# Fitting a helical minibinder to an HxlR-type domain

The site on this target, an HTH hxlR-type domain-containing protein from Bacteroidota, poses a mixed chemical problem. Its helices expose a long stretch of aliphatic, aromatic and sulfur-containing side chains, interspersed with polar and charged groups. A binder has to cover the greasy surface while leaving those groups either a partner or access to water.

Target sequence: MCEADLNCKEKIRAIHDTMDVLSGKWKVSIIACLCFQGMRFSELLREVEGISGRMLSRELKDLEMNKLIERTVVDTKPVSVFYKITPYGASLKELTDVIAEWGIKHRAVITEDFNKVSV

Starting minibinder, 72 residues: SLEAPRRRFRSGLRMWSRARDELRAALREYDRKGGNASPELVERIFRLARIVLIGMYIMFAARAETVRERNQ

Co-folded model of the target and the binder:
Amino acid sequence: MCEADLNCKEKIRAIHDTMDVLSGKWKVSIIACLCFQGMRFSELLREVEGISGRMLSRELKDLEMNKLIERTVVDTKPVSVFYKITPYGASLKELTDVIAEWGIKHRAVITEDFNKVSV
Amino acid sequence: SLEAPRRRFRSGLRMWSRARDELRAALREYDRKGGNASPELVERIFRLARIVLIGMYIMFAARAETVRERNQ
């Protein structure tokens, strides 16, 4: 078996792992909200359309255990709890930027060939 | 207005959810084949993985727009 076949199997296993970490429909929505600003529980409850408070609490605990978000206690009156994305969690956004940038580069390459032929 | 970016967010979520379900089914089939997976199945897995990422990108981009519009 060549190394290309082994590399393919490892990539497919990694896709499995990614899908397991992002189980359910709520985790990606929560991550998307937190990528751009930290939020209180009540703010997330409003921002993540359709989620219940019980489900939000469970999903946040899972995401924290997986180190994708962090929970921060802030000295306010009364004490506030904020959730924010970790650098590891933010890497999911960076991953999507990579595929978008590749697509932009690909279109530029194909358009450049048309321009060479058409000129 | 926040309606357009929220609509795009929901669209991205629907794309992600559908592709995710299909990807999980394809990955289970790959596991059942135990090394005998067809090239077509492997190709489908990577195509679905790309669609999952595109759906996520749409959600992130829509969320960024929502935040920007709220800060204006």
């Amino acid at each position: 078996m060549c190394e290309a076949d082994l590399n393919c199997k490892e990539k497919i296993r990694a896709i499995h792992d990614t899908m397991d970490v992002l189980s359910g429909k709520w985790k990606v929505s929560i991550i998307a909200c937190l990528c751009f600003q930290g939020m209180r529980f009540s703010e997330l409850l409003r921002e993540v359309e359709g989620i219940s408070g019980r489900m939000l609490s469970r999903e946040l605990k899972d995401l924290e255990m997986n180190k994708l978000i962090e929970r921060t206690v802030v000295d306010t009156k009364p004490v506030s709890v904020f959730y924010k994305i970790t650098p590891y969690g933010a890497s999911l956004k960076e991953l999507t930027d990579v595929i978008a940038e590749w697509g932009i580069k690909h279109r530029a390459v194909i358009t450049e060939d048309f321009n060479k032929v058409s000129v | 207005s926040l309606e357009a970016p929220r609509r795009r967010f929901r669209s991205g979520l629907r794309m992600w959810s559908r592709a995710r379900d299909e990807l999980r089914a394809a990955l289970r089939e790959y596991d059942r084949k135990g090394g005998n997976a067809s090239p077509e199945l492997v190709e489908r897995i990577f195509r679905l993985a790309r669609i999952v990422l595109i759906g996520m990108y749409i959600m992130f981009a829509a969320r960024a727009e929502t935040v920007r519009e709220r800060n204006q």

All complexes here are computer models, and the outcomes drawn from them are predictions, not measurements.

The binder meets the site with helix 1, which includes F9 through D31, and helix 2, which includes V42 through R70. Target residues are always labeled as such, and all others belong to the binder. Each round edits the parent, meaning the best design so far, and edits carry forward only when the variant beats it.

## The surface around target A32 and F36

Round 1 makes F9G + M56L + R63K and comes out behind in the prediction. In the parent, F9 covers target S29 and A32, M56 lies among target L22, V28 and T96, and R63 crosses target A32, C33 and F36 while pairing with target E47. Glycine removes the ring and lysine offers a smaller charged head, but the variant has no reliable placement to show which change matters.

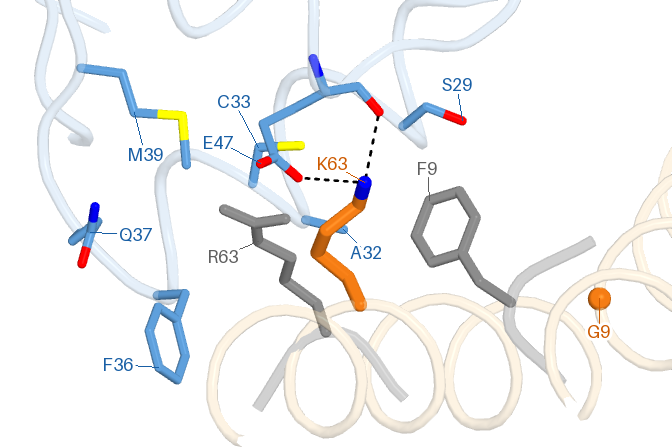
R63K and F9G near target S29, A32, F36 and E47, with old side chains gray, new ones orange and target residues blue. Each close-up shows one of several predicted models, with close polar atoms joined by dashes; a bond that most other predictions lack is treated as absent in the text.

Round 2, F9T + R20T + A64Y, is predicted to diminish binding. Threonines shorten F9 and R20, which rests on target M19, while tyrosine adds bulk where A64 meets target F36. Lost coverage and crowding are both plausible, although the modeled arrangement is uncertain.

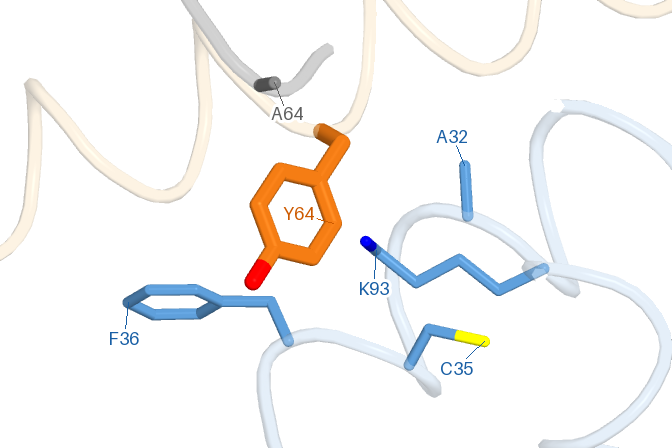
A64Y beside target A32, C35, F36 and K93.

In round 3, L27Q + F60W + R63L falls far behind in the prediction. L27 originally lies against target I15 and H16, and F60 sits among target I31, A32, C35, K93 and T96. The edits make the first contact polar, enlarge the ring in the second and remove the charge facing target E47. No convincing complex emerges.

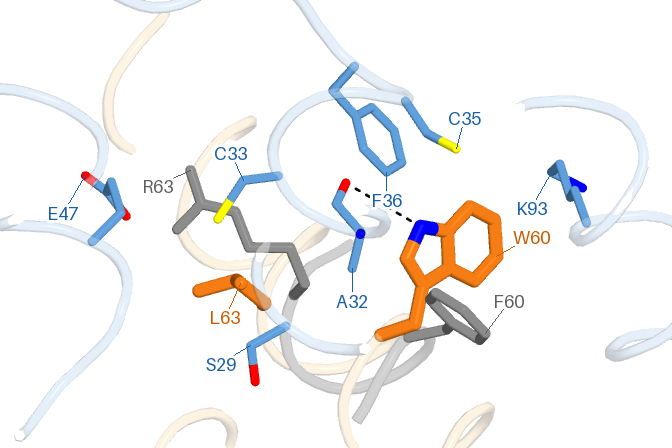
F60W and R63L with target A32, F36, E47 and K93.

## The patches at target I12 and T96

Round 4 tries L27I + V42M + F46L, which is predicted to be deleterious. Like L27, the other two residues face the target's first helix: V42 touches target I12, and F46 spans target C8, K11, I12 and I15. The new contacts are unresolved, but since every replacement remains hydrophobic, shape probably matters here as well as greasiness.

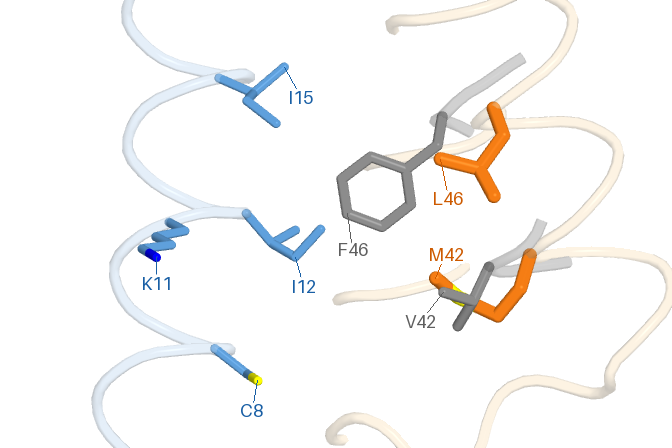
F46L and V42M against target C8, K11, I12 and I15.

Round 5 tries R24V + Y57A + A64G, which is predicted to boost binding greatly. On helix 2, Y57 reaches target T96 and A100, whereas alanine keeps only the former. G64 merely grazes target F36, and M56 loses target L22. On helix 1, V24 brushes target M19, where arginine brushed both target M19 and D20. These reduced contacts do not explain the gain, though trimming bulk may let helix 2 seat more comfortably. All three edits enter the parent.

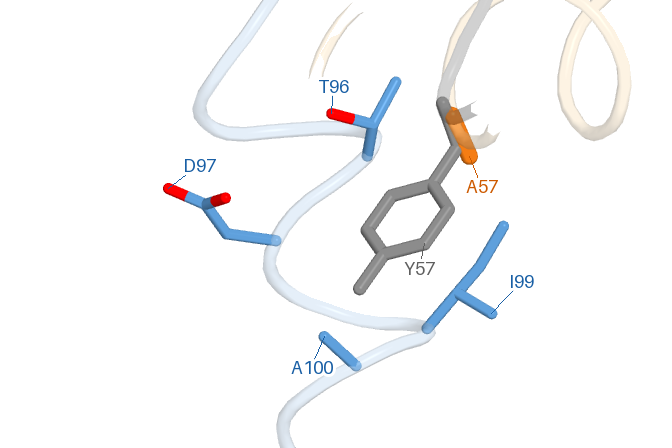
Y57A opposite target T96, I99 and A100.

With R10E + L27K + L53F, round 6 comes out far behind in the prediction. R10E replaces the salt-bridge partner of target E49 with a like charge, L27K brings charge to the contact with target I15, and L53F enlarges a residue fitted against target L95, T96 and I99. Any of these could contribute, and the binder's position cannot be assigned with confidence.

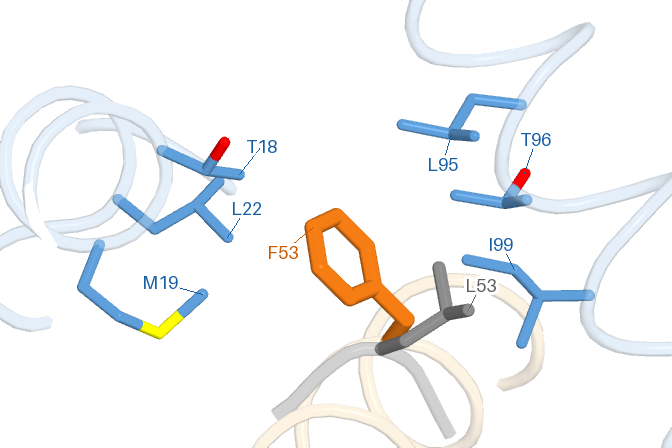
L53F among target M19, L22, L95, T96 and I99.

Round 7 introduces W16F + S17T + V42I and is predicted to be beneficial. The smaller ring at 16 retains target V28 and adds target L22. I42 keeps target I12 while losing valine's contact with target C2, and neither residue at 17 engages the target consistently. A better hydrophobic fit is a reasonable inference, though no edit is isolated. This variant becomes the parent.

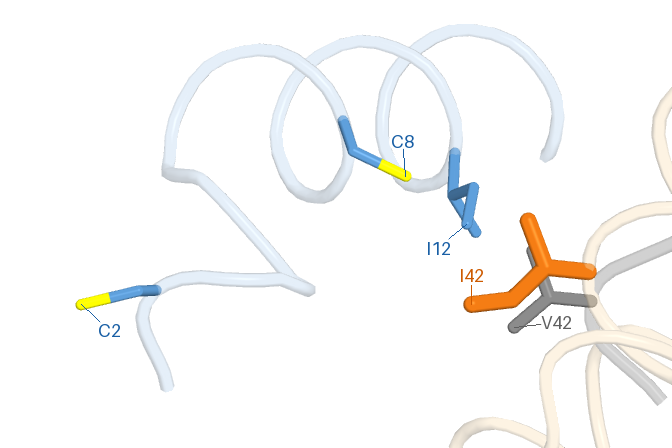
V42I near target C2, C8 and I12.

## Helix 2 and the edge at target E47

In round 8, R20H + V52L + R63I is predicted to diminish binding sharply. The parent's R20 now hydrogen-bonds to the backbone of target L22 and G24, while histidine instead leans on target M19. Position 52 touches target M19 either way. I63 keeps target C33 and F36 and adds target A32, but cannot form the salt bridge with target E47. F9 also loses target A32, and L27 loses target I15. The added nonpolar contact apparently fails to repay these losses.

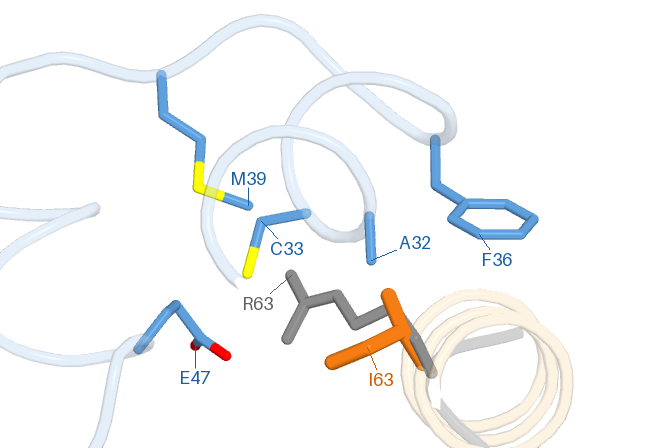
R63I beside target A32, C33, F36 and E47.

Round 9, I42V + A57Y + G64A, comes out behind in the prediction. These reversions restore contact from 57 to target A100 and from 64 to target F36, and V42 still meets target I12. However, F46 leaves target C8 and K11, and L53 leaves target T96. Bulk on one part of helix 2 may compromise packing further along it.

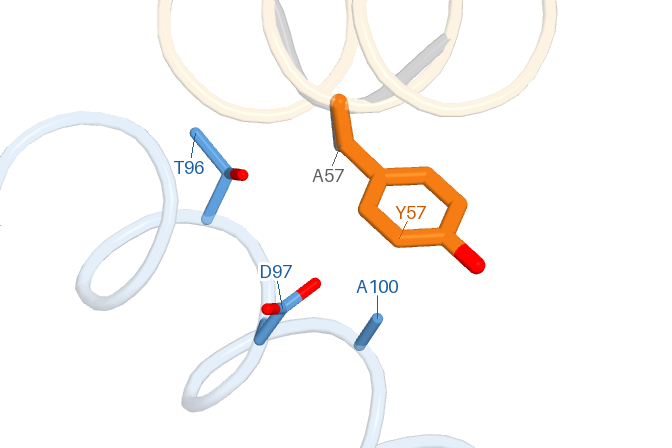
A57Y facing target T96, D97 and A100.

Round 10 combines L27V + A49G + R63D and is predicted to be strongly deleterious. L27 and A49 both touch target I15 in the parent, and both shrink. Aspartate at 63 would confront target E47 with another acid. Thinner packing and repulsion are likely causes, though the model offers no dependable geometry.

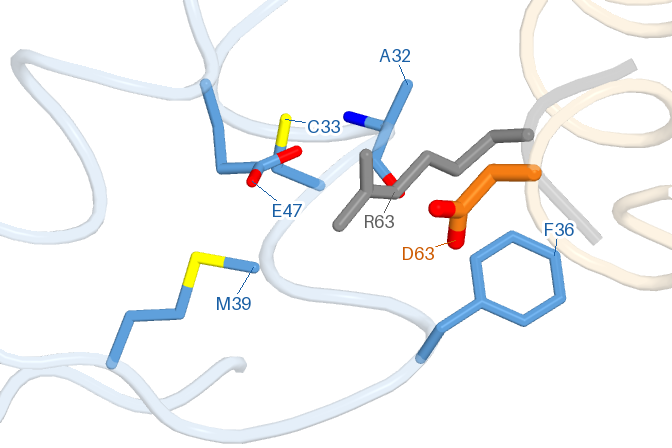
R63D, overlaid on the parent's pose, near target C33, F36 and E47.

The edits of round 11, F9W + F60L + R70E, are predicted to diminish binding. W9 retains target S29 and A32. L60 gives up target I31 and picks up target C35 and F36, so its packing shifts. E70 turns a salt bridge with target E47 into a close pair of negative charges, the most obvious suspect.

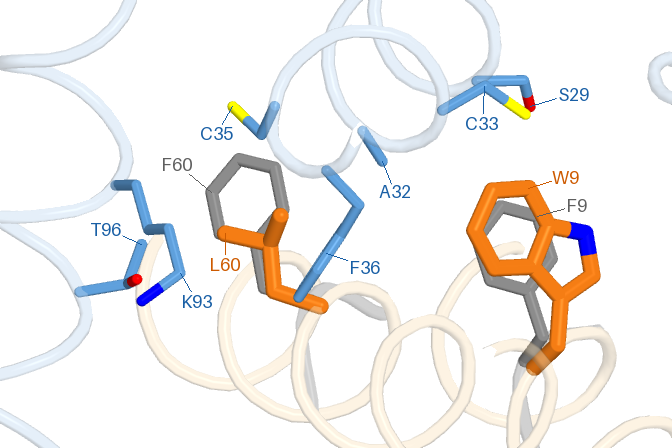
F60L and F9W with target S29, A32, C35, F36 and T96.

## The loops at target G24 and E49

Round 12 makes R20E + I42V + A57H and trails the parent in the prediction. E20 touches target M19 and S23 and keeps a backbone hydrogen bond to target G24, but loses the one to target L22. V42 stays on target I12. H57 extends to target A100 as tyrosine did, again suggesting that extra reach there brings no reward.

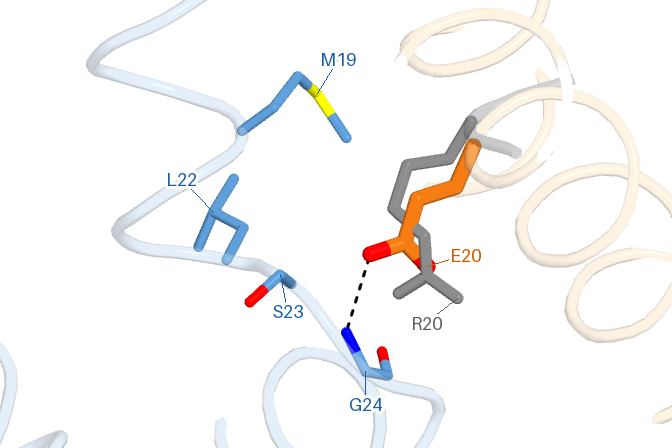
R20E alongside target M19, L22, S23 and G24.

For round 13, R10Y + L13V + A57I, the prediction is a large loss of binding. Y10 lies against target E49 and hydrogen-bonds to its backbone, while R6 takes over the salt bridge. V13 skims target S29 and loses leucine's faint contact with target V28. I57 touches target I99 as well as target T96. The contacts do not account for so large a drop, although a branched residue at 57 may hinder seating.

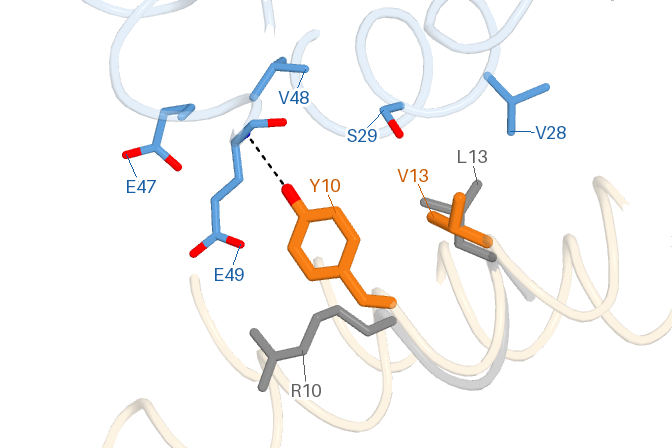
R10Y and L13V near target V28, S29 and E49.

Round 14, R20Q + M59W + G64W, lands far behind in the prediction. Besides replacing the arginine at the target loop, it puts large rings where M59 meets target V28 and where G64 sits close to target F36. Crowding seems likely, but the complex is too uncertain to confirm it.

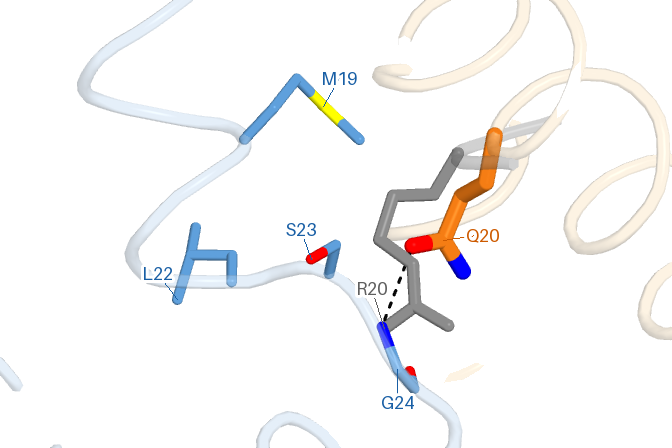
R20Q next to target M19, L22, S23 and G24.

In round 15, R20E + L27F + L53F is predicted to be highly deleterious. The charge at 20 reverses, and rings replace the leucines facing target I15 and H16 and target L95, T96 and I99. The binder finds no well-defined position, as in the earlier round with L53F, which suggests limited room at 53.

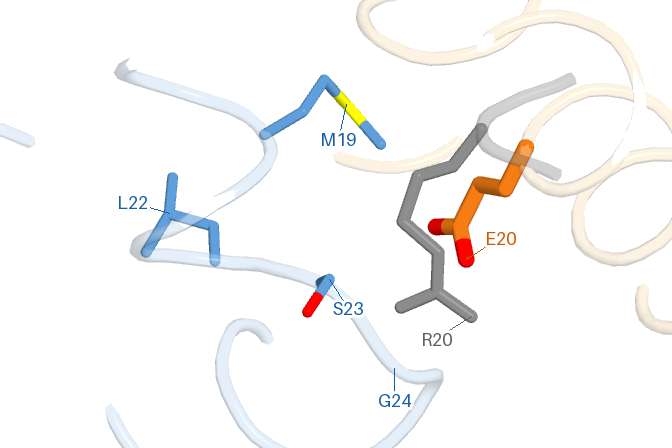
R20E with target M19 and the target loop residues S23 and G24.

Round 16 applies L13G + R20A + R70E and comes out far behind in the prediction. Glycine removes a light contact with target V28 and S29 and may loosen helix 1. Alanine cannot make arginine's hydrogen bonds to the target backbone, and E70 would again oppose target E47. The variant's own contacts remain undetermined.

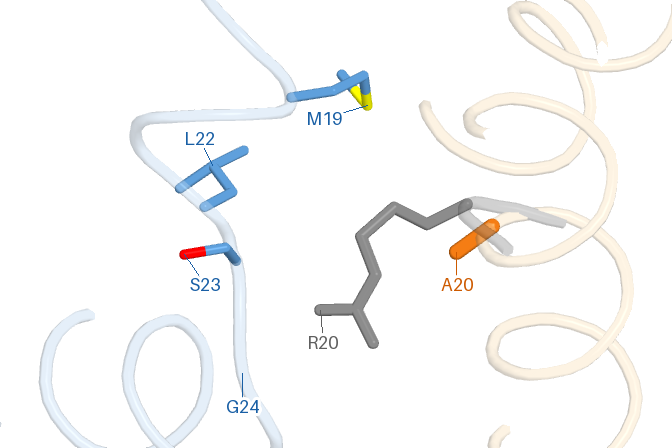
R20A, superimposed on the parent's pose, near target M19, L22 and G24.

Round 17 applies R20A + E43D + G55A and comes out ahead in the prediction. A20 gives up the backbone hydrogen bonds and only brushes target M19. D43 reaches target M1, where glutamate had no lasting contact. Position 55 has no stable target partner before or after, though alanine may steady helix 2. Elsewhere, L27 gains target M19 as V52 loses it, and R63 gains target A32. The hydrogen bonds from 20 thus appear dispensable in this setting, which shifts suspicion in round 16 toward L13G and R70E. All three edits carry forward.

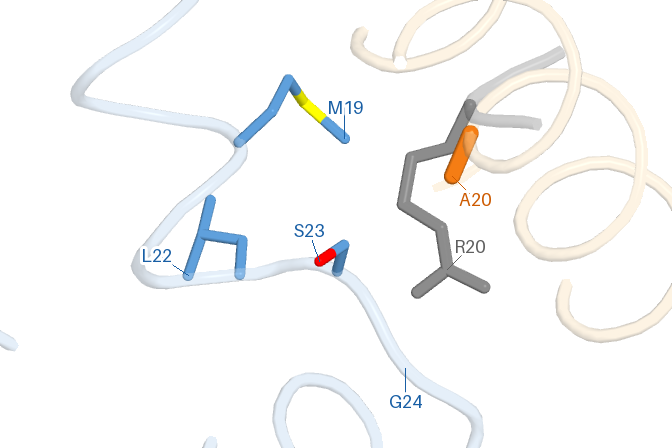
R20A beside target M19, L22, S23 and G24.

## The center between target V28 and T96

Round 18, L53Y + M56Y + F60Y, is predicted to diminish binding severely. In the parent, L53 meets target L95, T96 and I99, M56 covers target L22 and V28, and F60 nestles among target I31, A32, L92, K93 and T96. The tyrosines yield no trustworthy arrangement. They probably add too much volume, along with hydroxyls that are costly to bury without partners.

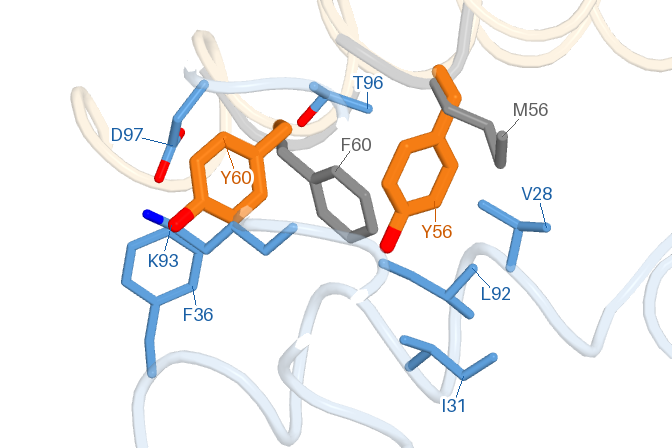
F60Y and M56Y, overlaid on the parent's pose, among target V28, I31, L92, K93 and T96.

## The whole interface

The best design comes from round 17 and is far ahead of the start in the prediction, with a confidently modeled interface. It carries W16F + S17T + R20A + R24V + V42I + E43D + G55A + Y57A + A64G.

Final sequence: SLEAPRRRFRSGLRMFTRAADELVAALREYDRKGGNASPELIDRIFRLARIVLIAMAIMFAARGETVRERNQ

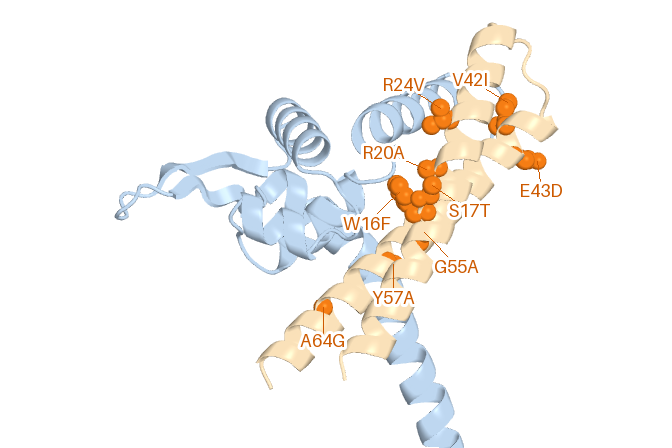
The final complex, with the target pale blue, the binder pale orange and side chains that differ from the start as orange spheres.

Because the edits come in groups, preferences at single positions are inferences. The predictions favor a long, closely fitted hydrophobic face. L23, L27, Y30, I42, I45, F46 and A49 cover the helix bearing target I12, I15 and M19. F9, F16, M56 and M59 cover the region around target V28 and A32, while leucine at 53 and phenylalanine at 60 flank target T96. At the acidic edge, the favored residue is arginine, with R10 facing target E49 and R63 and R70 facing target E47.

The predictions also favor small side chains at 57 and 64, and they accept alanine at 20. They argue against acids at 10, 63 or 70, larger rings at 53, 56, 59 or 60, polar residues at 27 and removal of the ring at 9. On this target, the models favor side chains sized to the available space over those that simply touch more of it.